# Substitutions in an antibody Fv against a YCII-related domain-containing protein

Target, from the Terrabacteria group: MALFAVAITFVEDEERRLKVRPTHREYLQTLLDAGKLHESGPYTDDSGALLIYDAENEAEVKEIVANDPYTAGGVIGDTTIKEWNVVFSRMKG

Starting design, each chain numbered sequentially: VH: EVQLVESGGDLVKPGGSLKLSCAASGFSFNIYWMSWVRQTPDKRLEWVATINRNGSKIYYPDTVKGRFTISRDNAKNTLYLQMSSLKSEDTAMYYCTRGGIGPPNEILGLQYWGQGTSVTVSS VL: NIMMTQSPSSLAVSAGEKVTMNCKSSQSLLDDLFEKNALAWYQQKPGQSPKLLIYWASNRASGVPDRFTGSGSGTDFTLTISSVQTEDLAVYYCHQGYIPSDVTFGGGTKLEIK

Here is the predicted structure of the unmutated complex.
């Protein structure tokens, strides 16, 4: 298992994003309960979000992103996926 | 790679019981919705059962409700279909399918199907 | 229950010809939240399991050739093969998954190549 940092940007359609967001958050709760989501949240300027996934490989992360309600809802602009090695952490992982 | 391998199909008499298994590999089984779909001899496809990641949501069509039970063992990466009170119209090839992880993809766009296991209900 | 009706039940064409087949649902499949139709198309070649071609009415699945196009909305949907190849010999099924408690497939369209 490895940690992956996924950064997404939001398209300029806040109304649509807010309409899909409850479903997106329920999706993330399911992944959190399954041990696949480490943590996540939108940036404070609402330009996008950072999501940290616990996955076997990048292919699995791509599946998780593809199945995110935000993807089907058309609210995601750009996505970057980087495998992440946590060296310093204050949060209990 | 993603693989789904069904087993347990057999010839049984009406009123009998049978348990199908589907061994999953190549993906994180415990986050996906899973379904059984059957194909009858006339080549029609019929949805049989659906289960979410942890079994908290389970759905059946009326044709099998009360006779079939879908279940999963996430520690063994295995999906099951327990069939009872079998009828001749239950004769089919039974496919295990992988749904999505969450809305809107739970049960639509079934990308992965097993090879199927054959069930024949005949006197 | 949402009923799915496919037409025609079968057809035969020559390689290179354009093929259109239809799928009609008894209720709208348009999901208000995602603004997408809960409709998929599958190809089943002889002796094989079904293979996903199209999801959300018009999205081509990975690895599916460009000659396959899904279209339509609401209750009326079309699968088009722009230039049929000999390997397209199959039965084609539409599939609705509007809600998890009511999942149905069309009766299929058998495509033969002359």
């Amino acid at each position: 298992m490895a940690l992956f940092a996924v950064a997404i940007t939001f398209v300029e359609d806040e109304e649509r994003r807010l309409k899909v967001r409850p479903t997106h958050r329920e999706y993330l709760q399911t992944l959190l309960d399954a041990g696949k989501l480490h943590e996540s949240g939108p940036y404070t300027d609402d330009s996008g979000a950072l999501l940290i996934y616990d996955a076997e490989n990048e292919a699995e992360v791509k599946e998780i992103v593809a199945n995110d309600p935000y993807t089907a809802g058309g609210v995601i602009g750009d996505t970057t996926i980087k495998e992440w090695n946590v060296v310093f952490s204050r949060m209990k992982g | 790679e993603v693989q789904l391998v069904e087993s347990g199909g057999d010839l049984v008499k009406p009123g009998g019981s049978l348990k199908l298994s589907c061994a999953a590999s190549g993906f994180s089984f415990n986050i996906y919705w899973m379904s059984w779909v059957r194909q009858t001899p006339d080549k029609r496809l019929e949805w049989v059962a659906t289960i979410n990641r942890n079994g908290s949501k389970i759905y059946y069509p009326d044709t099998v409700k009360g006779r079939f039970t879908i279940s999963r063992d996430n520690a063994k990466n295995t999906l099951y279909l327990q069939m009872s009170s079998l009828k001749s119209e239950d004769t089919a090839m039974y496919y295990c399918t992988r749904g999505g992880i969450g809305p809107p993809n739970e049960i639509l766009g079934l990308q992965y199907w097993g090879q199927g296991t054959s069930v024949t209900v005949s006197s | 229950n949402i009923m799915m009706t496919q037409s025609p039940s079968s057809l035969a064409v020559s390689a290179g010809e354009k093929v259109t087949m239809n799928c009609k649902s008894s209720q709208s499949l348009l999901d208000d939240l995602f603004e997408k139709n809960a409709l998929a198309w599958y190809q089943q070649k002889p002796g094989q399991s079904p293979k996903l071609l199209i999801y959300w009415a018009s999205n081509r699945a990975s690895g599916v050739p460009d000659r396959f196009t899904g279209s339509g909305s609401g209750t009326d949907f079309t699968l088009t093969i722009s230039s049929v190849q000999t390997e397209d010999l199959a039965v084609y099924y539409c599939h609705q998954g509007y809600i998890p408690s009511d999942v149905t497939f069309g009766g299929g369209t058998k495509l033969e190549i002359k």

All structures and binding outcomes here come from computation rather than experiment.

## 1. VH I101->P

VH I101, in CDR-H3, packs against target Y27, I64 and N67, and its backbone hydrogen-bonds to N67. Is a gain, a loss or no change expected from I101->P?

Prediction: A large loss. The mutant has no reliable modelled pose. Proline is shorter and constrains the backbone, so it may disrupt both packing and hydrogen bonding. The starting design remains the working design.

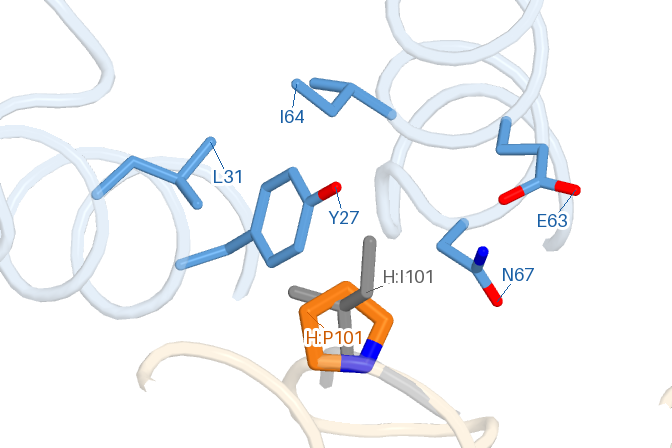
VH I101->P near target Y27, I64 and N67, with the old side chain gray, the new one orange and target residues blue. In every panel, a dashed line is a polar contact in that particular model; the discussion ignores those that don't recur across predictions.

## 2. VH I101->Y

Tyrosine replaces the same isoleucine lying against target Y27, I64 and N67. What is the expected affinity change?

Prediction: A large decrease. Again no dependable pose emerges. A long aromatic side chain probably fits poorly where a compact, branched one sat.

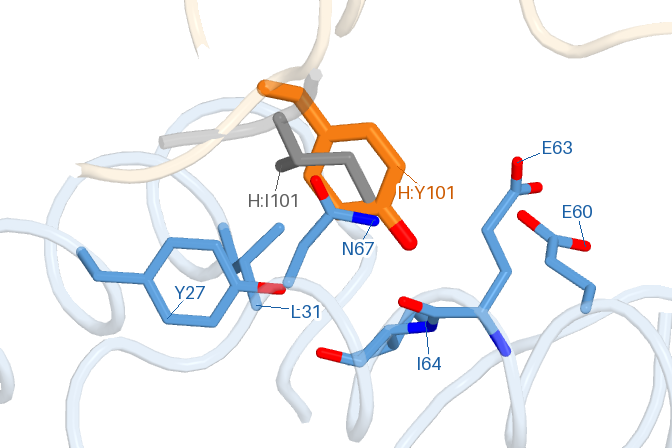
VH I101->Y beside target Y27, I64 and N67.

## 3. VH K57->E

VH K57, in CDR-H2, makes no lasting contact with the target. Is the K57->E mutant predicted to be a stronger or weaker binder than the working design?

Prediction: A stronger one, and it becomes the working design. VH E57 also stays clear of the target. Elsewhere, VH P103 gains packing on target E26, VL L33 on T23 and VL W56 on A72, while VH P104 leaves A72. Any benefit of the charge reversal appears indirect.

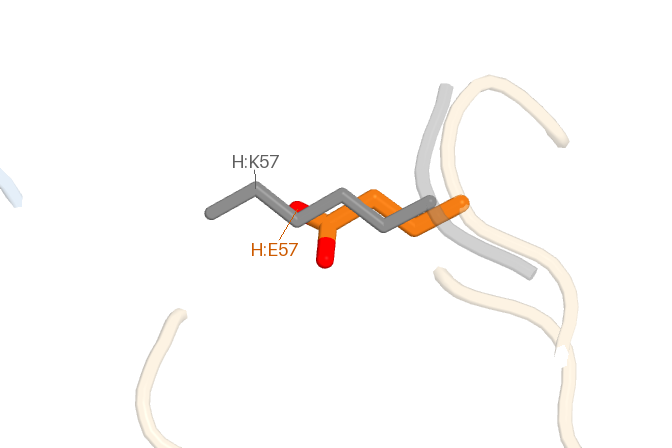
VH K57->E, with no target residue near enough to draw.

## 4. VH N30->D and VH L108->I

VH N30, in CDR-H1, only grazes target A34, and VH L108, in CDR-H3, has no consistent contact. Should these substitutions leave binding better or worse?

Prediction: Much worse. VH I108 packs against target N67, but VH D30 makes no stable contact and VH S28 loses its backbone hydrogen bond to target E60. These small shifts do not explain so large a drop, and neither substitution can be singled out.

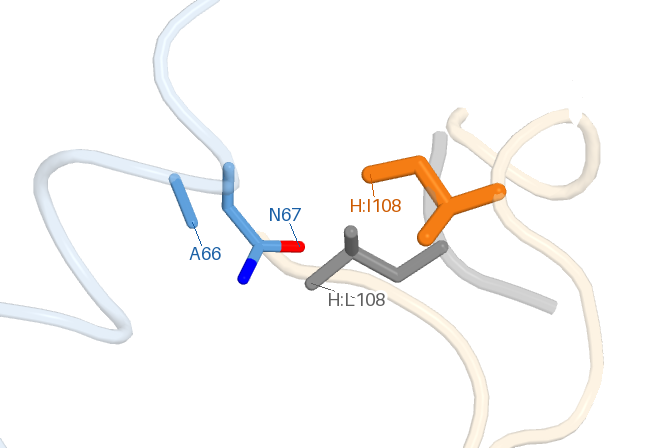
VH L108->I beside target A66 and N67.

## 5. VH N105->Y and VH E106->L

Neither of these CDR-H3 residues holds a contact with the target. Would the two substitutions be expected to tighten or loosen the grip?

Prediction: Tighten it, and both join the working design. Neither new side chain engages the target, and the VH S28 bond to target E60 disappears, so the contacts do not explain the gain. The more hydrophobic pair may favor a useful loop shape.

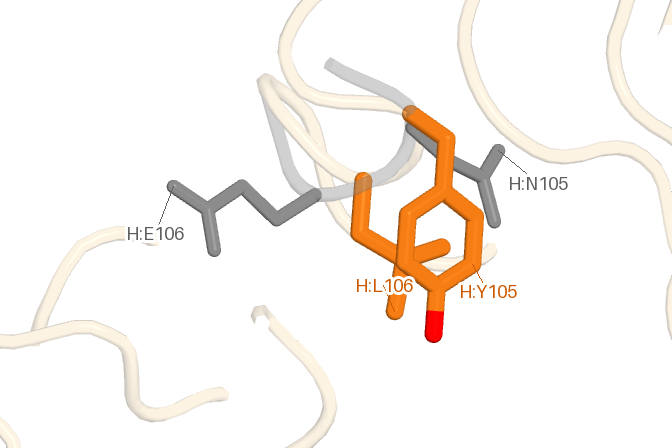
VH N105->Y and E106->L, with no target residue within drawing range.

## 6. VL F34->N

VL F34, in CDR-L1, rests on target P69, A72 and G73, with a backbone hydrogen bond to R16. Is F34->N predicted to impair binding?

Prediction: Yes, severely. VL N34 still touches A72 and hydrogen-bonds to the G73 backbone, but loses P69 and R16. A small amide probably cannot cover this nonpolar patch as a phenyl ring does.

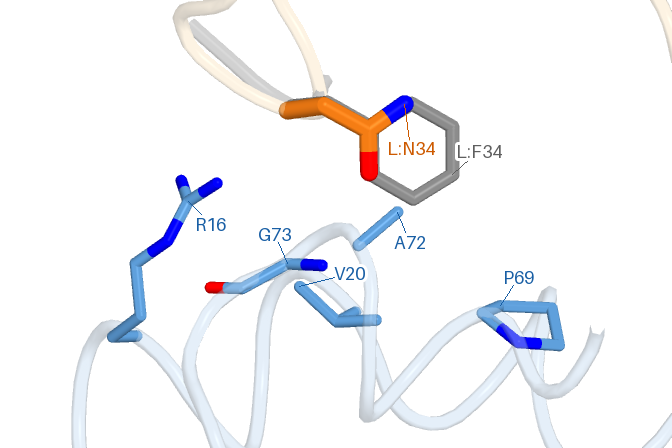
VL F34->N among target R16, P69, A72 and G73.

## 7. VH R98->H

VH R98, at the base of CDR-H3, forms a salt bridge with target E63. Does R98->H point to a gain, a loss or no change?

Prediction: Essentially no change, and the working design keeps arginine. The shorter, mostly neutral histidine makes no lasting contact. The bridge seems to contribute little, perhaps because water competes for both charges.

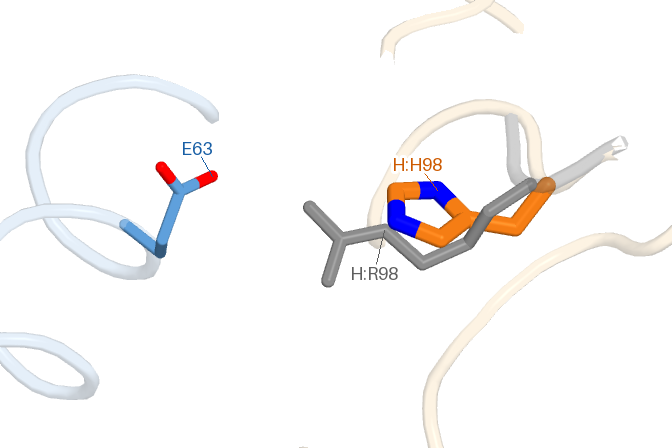
VH R98->H near target E63.

## 8. VH Y32->Q and VL F34->K

VH Y32, in CDR-H1, hydrogen-bonds to target E63, while VL F34 covers target P69, A72 and G73 and bonds to R16. What affinity change is expected from replacing both?

Prediction: A large decrease, with no trustworthy pose. Lysine brings positive charge to a nonpolar patch near target R16, a plausible cause, although the VH substitution may contribute too.

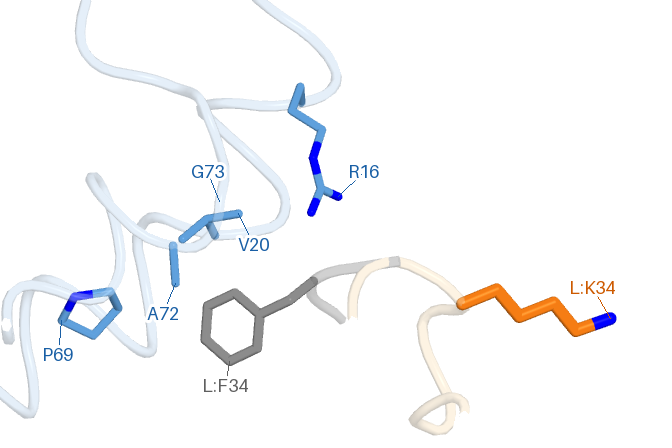
VL F34->K laid onto the earlier design's pose, near target R16, P69, A72 and G73.

## 9. VL L33->F

VL L33, in CDR-L1, lies along target K19, V20 and T23 on a helix, its backbone bonded to R16. Is L33->F predicted to give a stronger or weaker binder?

Prediction: A weaker one. Phenylalanine touches the same helical residues, but both VL 33 and VL F34 lose their backbone bonds to target R16, while VH S28 regains target E60. The bulkier ring may nudge the loop out of position.

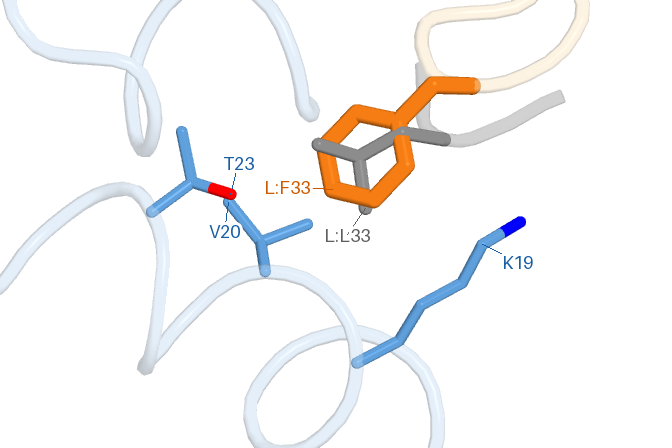
VL L33->F against target K19, V20 and T23.

## 10. VH I101->L

Leucine is an isomer of the isoleucine contacting target Y27, I64 and N67. Should I101->L leave binding better or worse than in the working design?

Prediction: Worse. VH L101 still packs against Y27 and N67, but loses I64 and the backbone bond to N67. This site seems to need isoleucine's particular branching as well as its hydrophobicity.

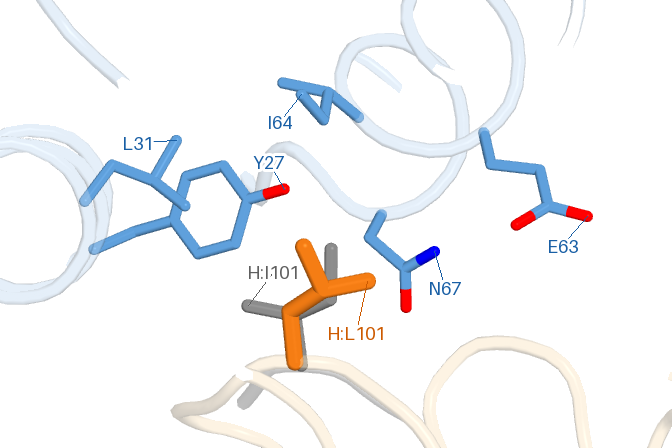
VH I101->L among target Y27, I64 and N67.

## 11. VL F34->H

Histidine puts a different ring in place of the one on target P69, A72 and G73. Would F34->H be expected to tighten or loosen the grip?

Prediction: Loosen it greatly. VL H34 keeps only A72, also losing the bond to target R16, though VH S28 recovers target E60. Aromaticity alone seems insufficient when the ring is smaller and polar.

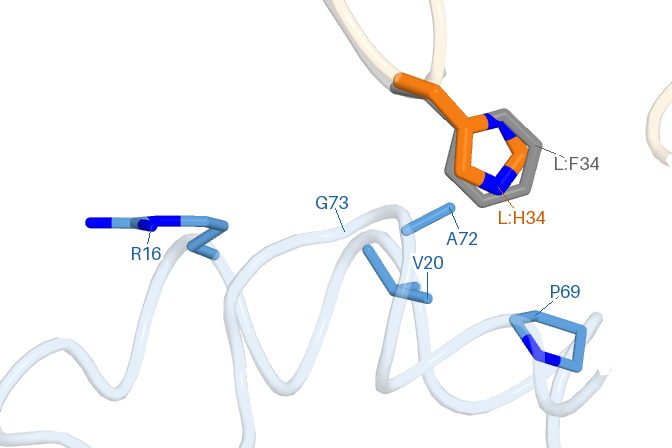
VL F34->H near target R16, P69, A72 and G73.

## 12. VH I107->S

In the working design, VH I107 of CDR-H3 leans on target N67 and A72. Is I107->S predicted to impair binding?

Prediction: No; binding is left about intact, though the substitution is not adopted. Serine gives up both contacts, suggesting that this packing is peripheral.

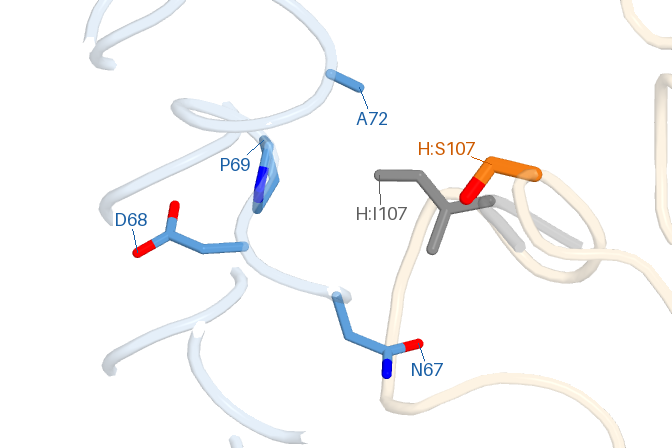
VH I107->S near target N67 and A72.

## 13. VH I107->L and VL F34->L

VH I107 touches target N67 and A72, and VL F34 spans target P69, A72 and G73. Is a gain, a loss or no change expected with leucine at both?

Prediction: A loss. VH L107 disengages, while VL L34 keeps P69, A72 and the R16 bond but misses G73. VL K36 trades its hydrogen bond to target A72 for packing, and VH S28 regains target E60. Since serine was tolerated at VH 107, reduced coverage at VL 34 is the likelier cause, though it is not isolated here.

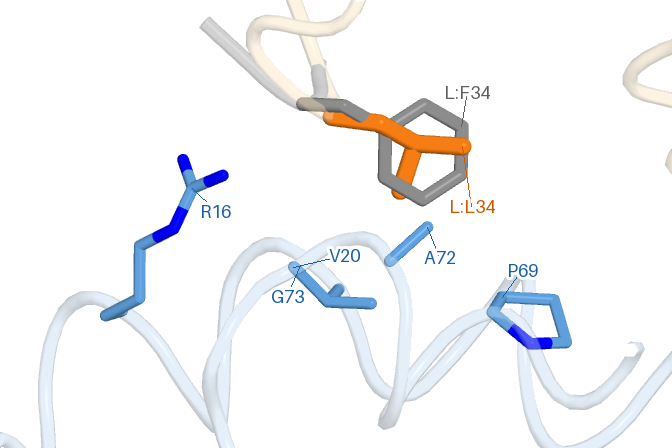
VL F34->L beside target R16, P69, A72 and G73.

## 14. VH L108->P and VL L33->R

VH L108 now packs against target A66 and N67, and VL L33 against target K19, V20 and T23. What is the expected affinity change for this mutant?

Prediction: A decrease. VH P108 loses its contacts, and VL R33 makes only a hydrogen bond to T23. The backbone bonds from VL 33 and 34 to target R16 also go. Lost nonpolar packing at either site could be responsible.

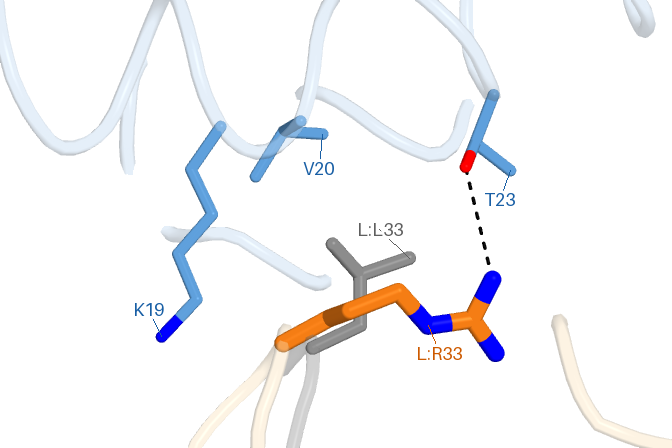
VL L33->R near target K19, V20 and T23.

## 15. VL W56->K

VL W56, in CDR-L2, rests against target A72. Is the W56->K mutant predicted to be a stronger or weaker binder?

Prediction: A far weaker one. Lysine scarcely reaches A72, and VL K36 loses its hydrogen bond to that residue's backbone. The broad indole may both cover the alanine and brace neighboring CDR-L1.

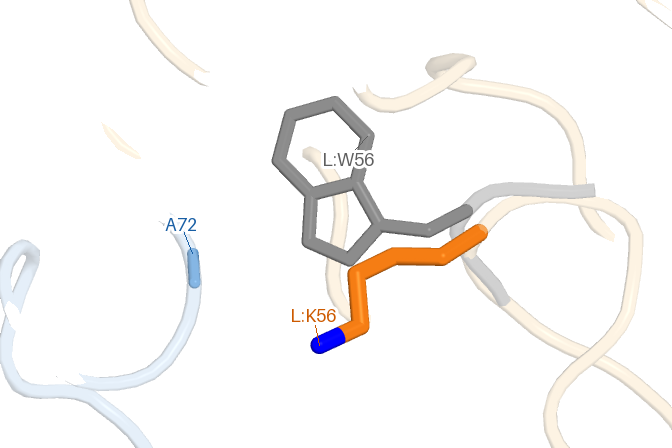
VL W56->K beside target A72.

## 16. VH I101->Y and VL W56->F

VH I101 contacts target Y27, I64 and N67, and VL W56 contacts target A72. Should this pair leave binding better or worse?

Prediction: Much worse. VH Y101 spreads across target T23, Y27, N67 and P69 but loses I64 and the backbone bond to N67. VL F56 retains A72, and VH Y112 gains a hydrogen bond to target E63. However, VL L33 leaves target V20 and VL K36 loses its bond to target A72. Tyrosine fared as badly alone, so it could account for the drop.

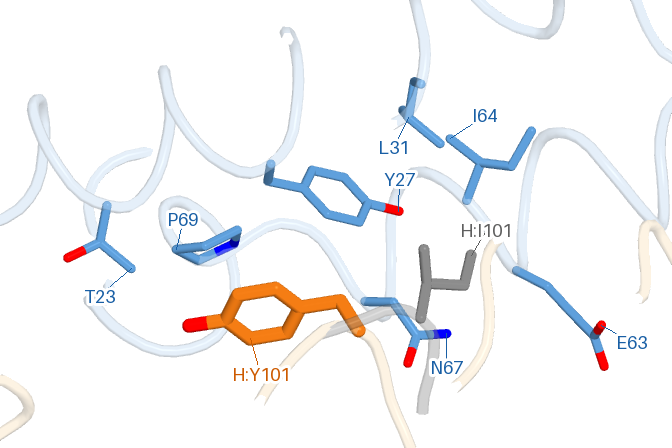
VH I101->Y among target T23, Y27, I64, N67 and P69.

## 17. VL Y98->L

VL Y98, in CDR-L3, has no persistent target contact. Would Y98->L be expected to tighten or loosen the grip?

Prediction: Tighten it, and the substitution is kept. Leucine makes no lasting contact either, so direct interactions do not explain the gain.

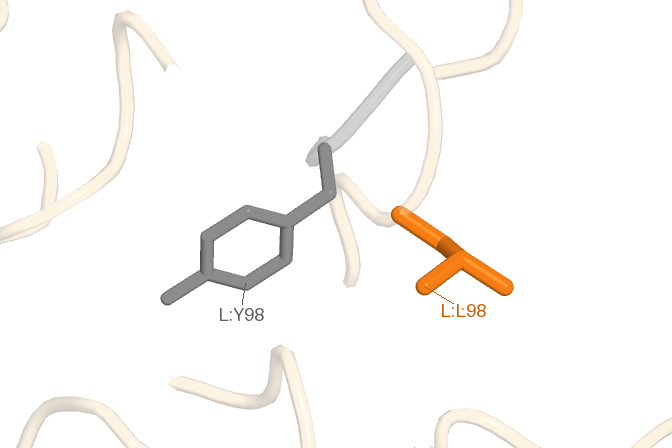
VL Y98->L, with no target residue close enough to show.

## What the predictions favor

The best design carries VH K57->E, N105->Y and E106->L with VL Y98->L. It has a confidently modelled interface and is predicted to bind far better than the start.

Final sequence: VH: EVQLVESGGDLVKPGGSLKLSCAASGFSFNIYWMSWVRQTPDKRLEWVATINRNGSEIYYPDTVKGRFTISRDNAKNTLYLQMSSLKSEDTAMYYCTRGGIGPPYLILGLQYWGQGTSVTVSS VL: NIMMTQSPSSLAVSAGEKVTMNCKSSQSLLDDLFEKNALAWYQQKPGQSPKLLIYWASNRASGVPDRFTGSGSGTDFTLTISSVQTEDLAVYYCHQGLIPSDVTFGGGTKLEIK

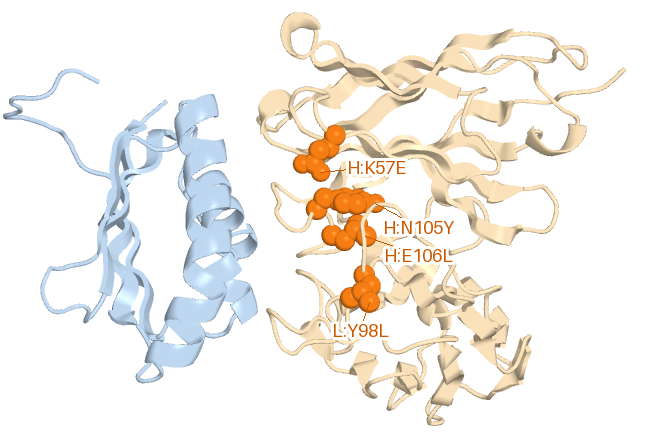
The whole final complex, with the target pale blue, the binder pale orange and side chains that differ from the start as orange spheres.

The predictions favor closely fitting nonpolar side chains against the target's helices: isoleucine at VH 101 for Y27, I64 and N67; phenylalanine at VL 34 for P69, A72 and G73; leucine at VL 33 for K19, V20 and T23; and tryptophan at VL 56 near A72, although that contact does not persist in the final model.

Polar contacts complete the interface, including VL E35 with target R16 and K19 and VL K36 with the target A72 backbone, but neither residue was varied. The VH R98 salt bridge and VH I107 packing each look dispensable. The backbone bonds from VL 33 and 34 to target R16 are absent from the final model, so they may not be essential either.

Every modelled gain comes from positions without steady target contact, though such positions can also give large losses. The predictions favor exploring them while avoiding polar or charged replacements at VL 34 and VL 56, extra bulk at VL 33, and changes of shape at VH 101.